User: How can a small protein grip a surface that mixes exposed strand edges, oily patches and scattered charges? The target is a CRISPR type III-associated domain-containing protein from TACK group archaea.

Target sequence: MQEVHGFEAIVISGSVKCEIKTKTPLTIGAGKSPVDPLAPDIPLLRDSIGRPVIPGSTLKGFFRSGIERTLSALNIKDYIKLVEDLFGTTRVEAYGSRLIFSDAYTDRDDAVGMRDHIKINSTTMAVEHGPFTQEYVKPGVSFSSNISFRNIPLSFLSLLSPVIKQADIGVARLGRSKSRGYGHVSINLLDISADIVWPSEMDSLSLSFSLPNYGKKVRISLRKSENKISISDSISECELTGDMETKPPILRAKLKWSDVEKCLEPLIRGLGK

Starting minibinder, 78 residues: DEEEDEFYEELSKEFEEFMKKNGGKMDPEVFAKLIRMVNDRMFRYYRERFFFFDDDDFGPDFFFLFFFGPDKVEITFS

This is the structural model for those sequences.
């Protein structure tokens, strides 16, 4: 058994494909342009070709808050420090981050609706404010994105699952105007791809590192057999099996979200120790 | 993605040259050098994609911290 100690590196990295579909109107506001008086009062953020966009920073905050809420409700000790290792610790949210949320884009040309709003005084039944205009993403619009990761156990991706389930039932919402029923989305995680630096002749590999804020050492154990790779970690002890393809010095593991999602329960147990 | 395929083809060629220079050995010191070579190649590939695709969330400091943040890694293989 050969060991390499104590050097800074990225030894496992990858991405999760993410699809987001609106169920109710969604608005992530850009603020009104002061130079166009004909623009809507509450316009959407748009990409370079004018289609609505969900910023990666919005998705990051959504998942960060959801994971904090989940771990807090489960009484996981020092969960804030774990969240800091996953999402970063400073005003620069990506600093030290092990997760990166890309902007989500849609191919729909007709994704935007317009709605006028008025406010009626509930005592007098007279118009109190109005009208003002609001752009929104129509229900039924699909957006595509990726979640990139580095140097985490694959089982930690299962922490996304409770937030996705809360989104699906409408408890966790994106964007503005949530009290009006806006921001209900469904989120599907699909393909997971992980790249591992792997010397070609070895059958097994173990990677150990500390989560600096959480203060715990994590060991990832990898074992290949034929066309499959088995991946586990010391926190969850959940064993994942995926397809592999190799192009030395890289091994690419391919996994289904549905398998990774099943690691949530053992991960929570491991974090509770 | 043709750029991703090109990245892996070039990395594979660099790996072959790396192994020749190291006499075909894969001891712990050689493995650490290999990881650094791969990380340097990854850094260049993603730096170019992040800067050329107009992503405001991936500025230079952010990209650097994501790929070279303070993770000390211990590796065991057999």
């Amino acid at each position: 058994m050969q060991e390499v100690h104590g050097f800074e590196a990225i030894v496992i990295s990858g991405s999760v494909k993410c699809e987001i579909k609106t169920k109710t109107p969604l608005t992530i506001g850009a603020g009104k342009s002061p130079v166009d008086p004909l623009a809507p009062d509450i316009p959407l953020l748009r990409d370079s070709i004018g289609r609505p966009v969900i910023p990666g920073s919005t998705l990051k905050g959504f998942f960060r808050s959801g994971i904090e809420r989940t771990l807090s409700a489960l009484n996981i000790k020092d969960y804030i420090k774990l969240v800091e290792d996953l999402f970063g610790t400073t005003r620069v949210e990506a600093y030290g981050s092990r997760l990166i949320f890309s902007d989500a884009y849609t191919d729909r040309d007709d994704a935007v609706g317009m709605r006028d709003h008025i406010k009626i005084n509930s005592t007098t039944m007279a118009v109190e404010h109005g009208p003002f205009t609001q752009e929104y993403v129509k229900p039924g619009v699909s957006f595509s994105s990726n979640i990139s990761f580095r140097n985490i156990p694959l089982s930690f991706l299962s922490l996304l699952s409770p937030v996705i389930k809360q989104a699906d039932i409408g408890v966790a919402r994106l964007g503005r105007s949530k009290s009006r029923g806006y921001g209900h989305v469904s989120i599907n995680l699909l393909d997971i791809s992980a790249d591992i630096v792997w010397p070609s002749e070895m059958d097994s590999l173990s990677l150990s590192f500390s989560l600096p804020n959480y203060g715990k050492k994590v060991r990832i154990s990898l074992r290949k057999s034929e066309n499959k790779i088995s991946i586990s970690d010391s926190i969850s002890e959940c064993e994942l099996t995926g397809d592999m393809e190799t192009k030395p010095p890289i091994l690419r593991a391919k996994l289904k979200w549905s398998d990774v999602e099943k690691c949530l329960e053992p991960l929570i147990r491991g974090l509770g120790k | 993605d043709e750029e991703e395929d090109e990245f892996y083809e070039e990395l594979s060629k660099e790996f072959e040259e790396f192994m020749k220079k190291n006499g075909g050995k894969m001891d712990p010191e050689v493995f650490a050098k290999l990881i650094r070579m791969v990380n340097d190649r990854m850094f260049r590939y993603y730096r170019e994609r992040f800067f050329f695709f107009d992503d405001d969330d991936f500025g230079p400091d952010f990209f650097f911290l994501f790929f070279f943040g303070p993770d000390k890694v211990e590796i065991t293989f057999s």

Advisor: Strand edges offer backbone hydrogen bonds, oily patches invite nonpolar side chains, and buried charges need partners. This binder brings three helices and a terminal strand. All structures and binding effects here are computed, not measured. Each mutant is compared with the baseline, the best design so far.

User: Does N to I at position 39 improve affinity?

Advisor: No, predicted affinity drops sharply. In the binder's second helix, N39 rests against target I10 and hydrogen-bonds to its backbone. Isoleucine's side chain cannot make that bond, which may explain why the mutant finds no reliable placement.

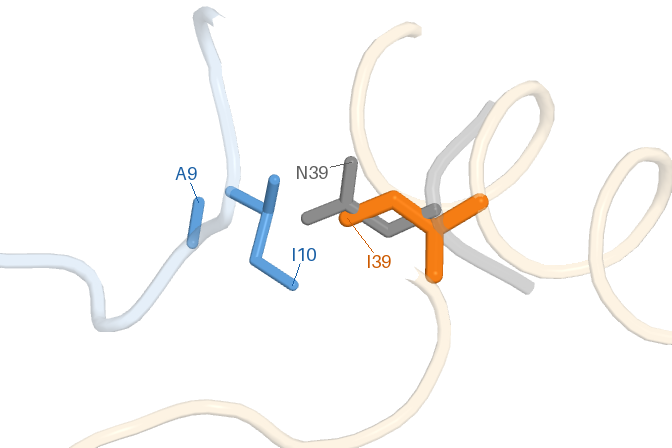
N to I at binder position 39 near target A9 and I10, with the old side chain gray, the new one orange and target residues blue. Here and below, any dashes link polar atoms that lie close in one sampled model; the description keeps to bonds found in a majority of the models.

User: Does the mutant with F to R at position 77 bind less well than the baseline?

Advisor: Yes, less well, by prediction. On the binder's strand, F77 pairs backbones with target Q2 and lies against Q2, M202 and L205. Arginine keeps only the M202 contact, probably because its charged tip suits this oily patch poorly.

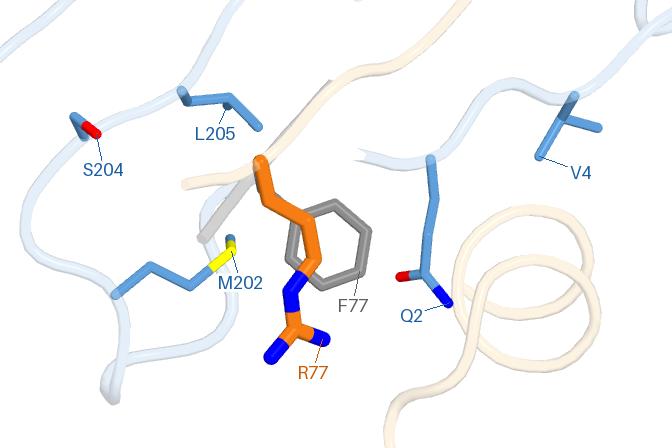
F to R at position 77, beside target Q2, M202 and L205.

User: Up, down or flat: binding after I to E at position 35?

Advisor: Far down, as modelled. From the binder's second helix, I35 nestles among target F7, V11 and V197. Burying a carboxylate there is likely costly, and no dependable complex emerges.

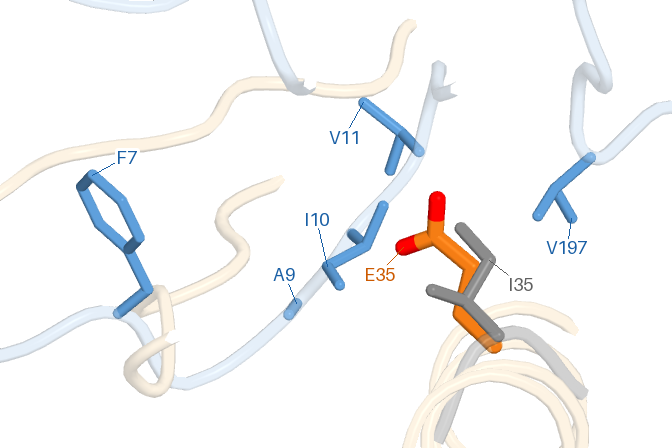
I to E at position 35, beside target F7, V11 and V197.

User: Does I to K at position 75 make the binder less effective?

Advisor: Yes, much less effective in the predictions. On the binder's strand, I75 pairs with target V4 and touches F7 and L207. Lysine holds no lasting contact, the binder shifts, and binder D71 loses its salt bridges to target R98 and R150. A charge among these nonpolar residues seems to unseat the strand.

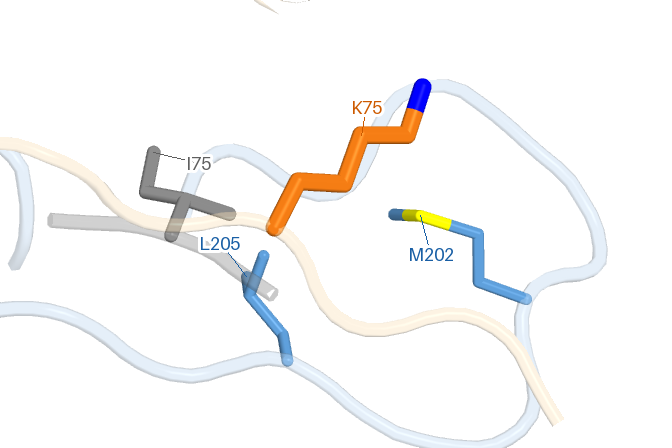
I to K at position 75, near target M202 and L205, with the old binder overlaid on the new pose.

User: Explain the effect of E to D at position 9, V to A at 38 and D to E at 57.

Advisor: They leave predicted binding about unchanged, so the baseline stays. In the binder's first helix, D9 preserves the salt bridge to target K247. In the second, the smaller A38 only grazes target V197, and in the third, E57 no longer sits near the like charge of target D103. A loss and a gain may cancel.

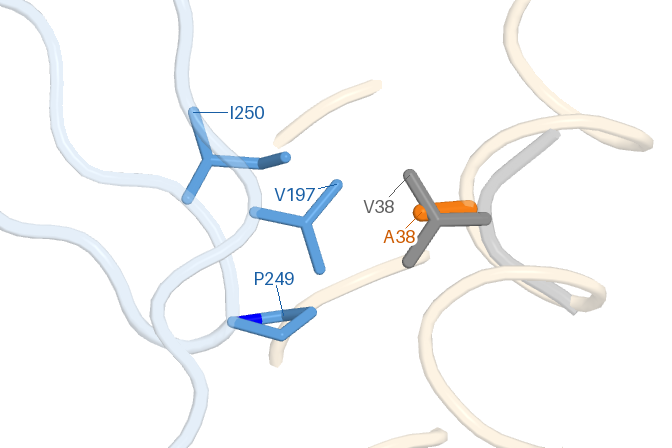
V to A at position 38, beside target V197, P249 and I250.

User: Does F to L at position 58 improve affinity?

Advisor: No, computed affinity is steady. In the binder's third helix, F58 leans on target I100, whereas leucine just brushes S102. Binder D61 and L65 now meet I100, perhaps compensating. The baseline keeps phenylalanine.

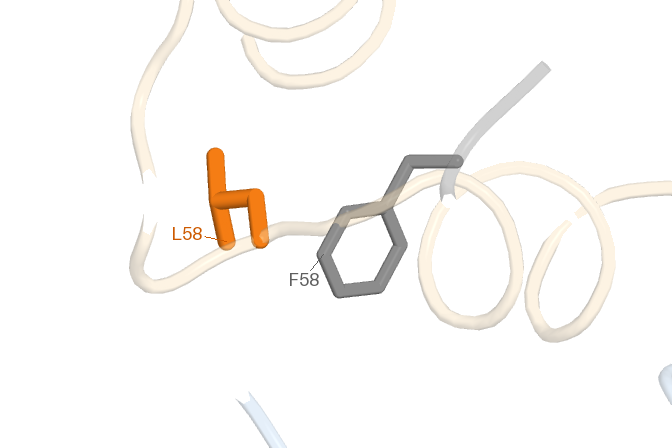
F to L at position 58, with the old binder overlaid on the new pose.

User: Does the mutant with F to Y at position 15 bind less well?

Advisor: No, it is predicted to bind better and becomes the baseline. In the binder's first helix, F15 lies against target P248 and P249. Tyrosine keeps both, adds P199 and hydrogen-bonds to the S200 backbone. The ring probably preserves the fit against the prolines while the hydroxyl reaches a polar partner.

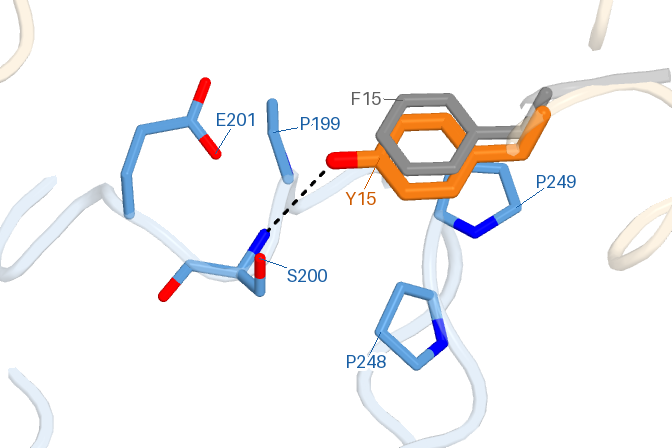
F to Y at position 15, beside target P199, S200, P248 and P249.

User: Up, down or flat after P to R at position 60?

Advisor: Up, by prediction, and R60 joins the baseline. In the binder's third helix, P60 has no consistent target contact, and arginine merely skims target F101, so contacts hardly explain the gain. Removing a proline may steady the helix.

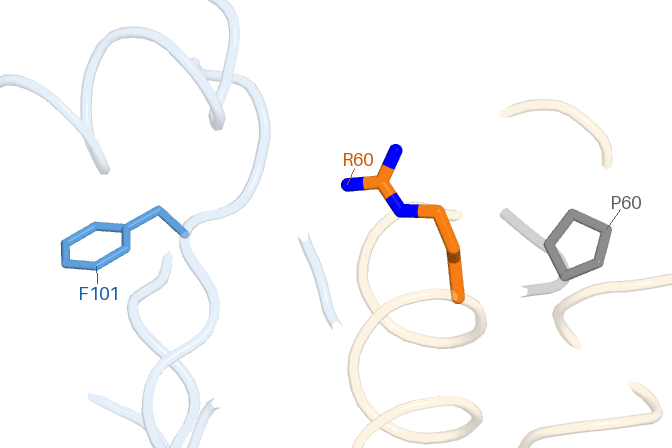
P to R at position 60, near target F101, with the old binder overlaid on the new pose.

User: Does D to K at position 55 make the binder less effective?

Advisor: No, it is modelled as about equally effective, and the baseline stands. D55, in a binder loop, only grazes target S48, and lysine finds no regular partner. Charge seems to matter little at this fringe.

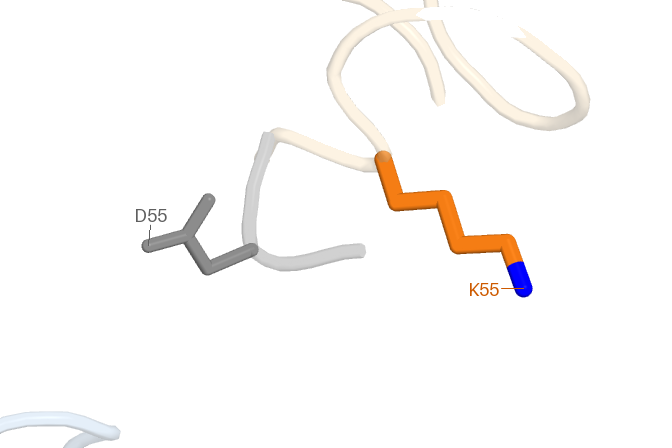
D to K at position 55, with the old binder overlaid on the new pose.

User: Explain what D to V at position 71 does.

Advisor: It impairs predicted binding. At the start of the binder's strand, D71 forms salt bridges with target R98 and R150 and a hydrogen bond with N151. Valine keeps the backbone pairing with target A9 and touches N151, but loses those polar links, the likely cause of the drop.

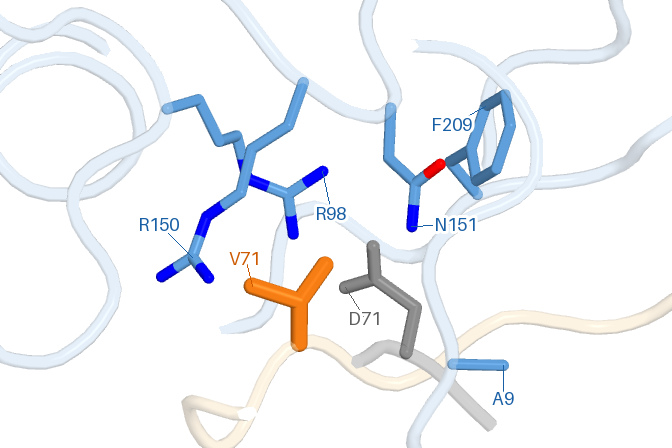
D to V at position 71, beside target A9, R98, R150 and N151.

User: Do E to D at position 9, L to I at 11 and F to I at 77 improve affinity?

Advisor: No, predicted affinity drops. Binder D9 still bridges to target K247. Nearby, binder I11 keeps target P249 but loses I250, while binder I77 keeps target M202 but loses Q2, backbone pairing included. The branched side chains may fit less well, though no single substitution can be blamed.

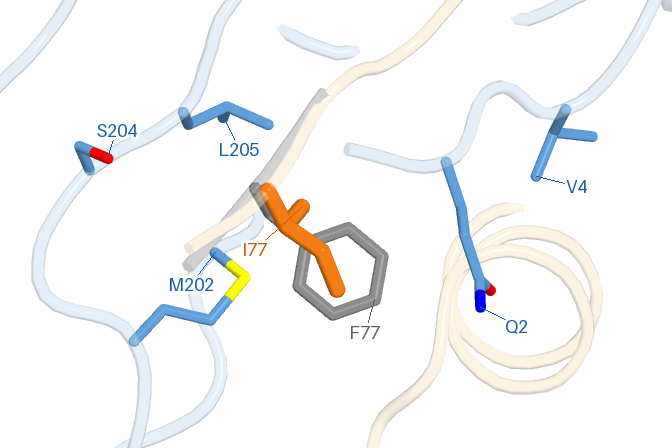
F to I at position 77, beside target Q2, V4 and M202.

User: Does the mutant with S to H at position 12, A to R at 32 and F to H at 58 bind less well?

Advisor: No, it binds better in the predictions, and all three enter the baseline. In the binder's first helix, H12 retains serine's contact with target K247 and hydrogen bond to the P248 backbone, and now also rests on P248. Binder R32 extends alanine's contact with target F7 to V4. Binder H58 gives up a faint touch on target S148. Broader packing may help, but the credit belongs to the set.

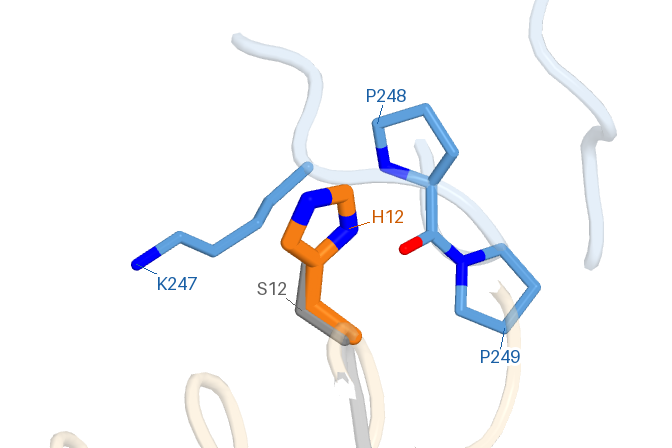
S to H at position 12, beside target K247, P248 and P249.

User: Up, down or flat after F to M at position 62?

Advisor: Flat, as computed, so the baseline stays. In the binder's third helix, F62 covers target G14 and S148, while methionine only brushes them and S13. Close packing here appears dispensable.

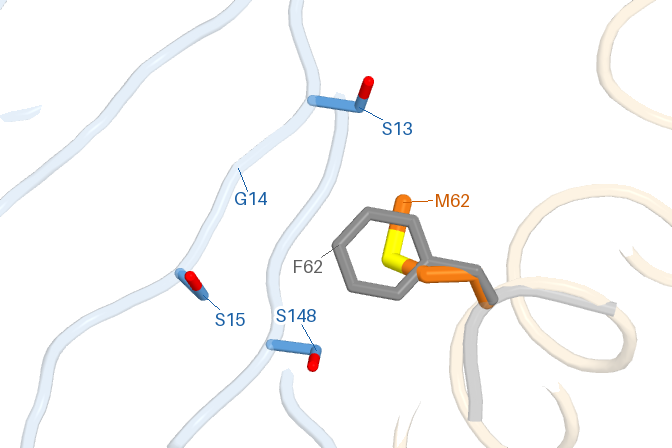
F to M at position 62, near target S13, G14 and S148.

User: Does L to V at position 65 make the binder less effective?

Advisor: Yes, it is predicted to be less effective. From the binder's third helix, L65 reaches target I100, S148, F149 and R150. Valine meets only S97. It is probably too short for that patch, and it also favors helices less.

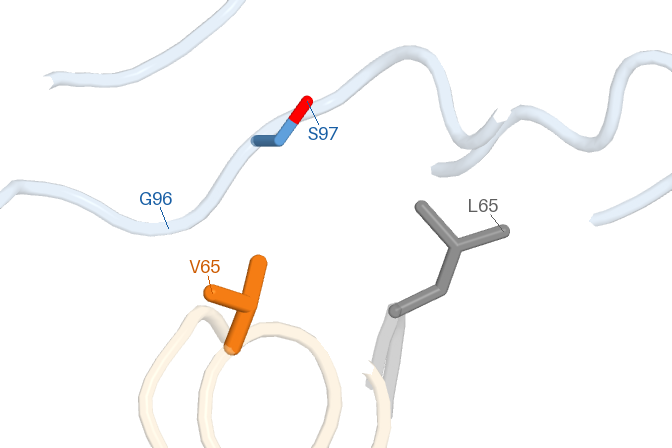
L to V at position 65, near target G96 and S97, with the old binder overlaid on the new pose.

User: Explain the effect of L to W at position 34, F to N at 62 and D to R at 71.

Advisor: They severely impair predicted binding, leaving no trustworthy arrangement. In the baseline, binder L34 lies on target P199 and P249, F62 on target G14 and S148, and D71 pairs with target R98 and R150. Arginine could repel those arginines, tryptophan could crowd the prolines, and asparagine removes nonpolar surface, but their effects cannot be separated.

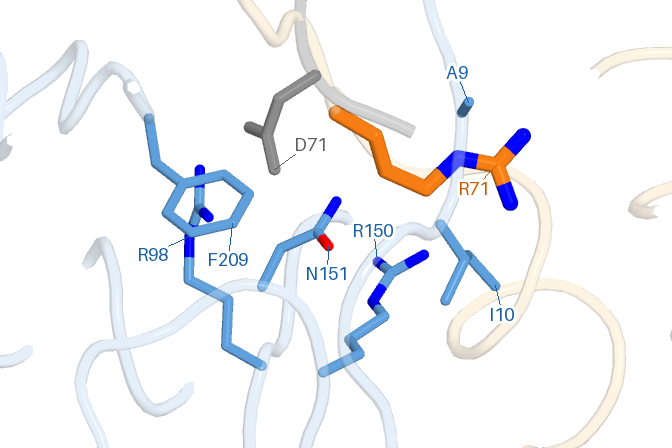
D to R at position 71, beside target R98, R150 and N151.

User: Do V to W at position 38, P to M at 70 and V to S at 73 improve affinity?

Advisor: No, predicted affinity falls steeply. Binder W38 touches more of the target than valine does, including V11, D195 and I250, and binder M70 keeps proline's contacts with target E8, A9 and I10. Binder S73, however, loses valine's backbone pairing with target G6 and F7 and its snug fit against F7, L207 and F209. A loosened strand is plausible, though tryptophan's bulk or the lost proline may contribute.

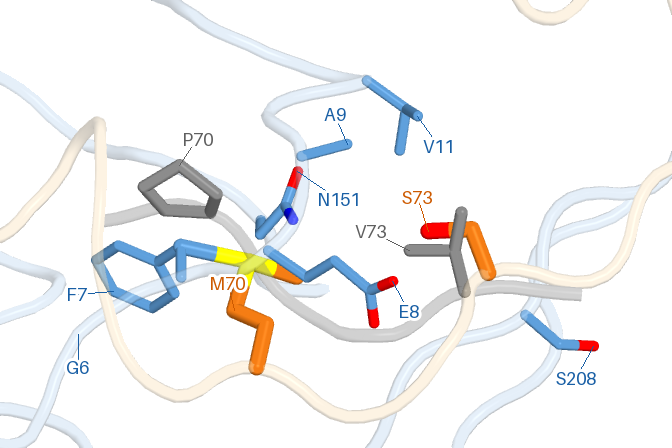
V to S at position 73 and P to M at 70, near target G6, F7, E8 and A9.

User: Which design comes out best, and what does this target want?

Advisor: The best carries H12, Y15, R32, H58 and R60, and is predicted to bind far better than the start.

Final sequence: DEEEDEFYEELHKEYEEFMKKNGGKMDPEVFRKLIRMVNDRMFRYYRERFFFFDDDDHGRDFFFLFFFGPDKVEITFS

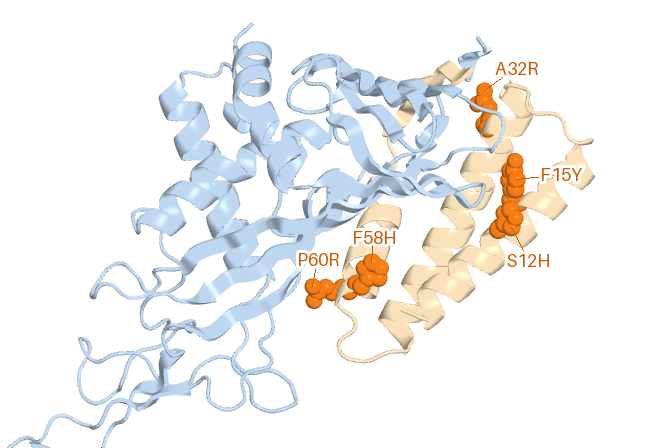
The final complex, with the target pale blue, the binder pale orange and side chains that differ from the start as orange spheres.

The predictions favor a binder strand that pairs with the target's N-terminal stretch on one side and S204 to S208 on the other. Binder V73, I75 and F77, together with helical I35, supply nonpolar side chains to the patch around target F7, V197, M202 and L207. Binder L65 provides reach toward target I100, and Y15 sets a ring against the target's prolines, although its hydrogen bond is absent from the final model.

The favored polar anchors are binder N39, bonding to the target I10 backbone, and an acid at binder 71, facing target R98 and R150. Binder positions 55, 58 and 62 appear more tolerant. The predictions disfavor charges at binder 35, 75 or 77, a shorter side chain at 65, proline at 60, and nonpolar replacements for either anchor.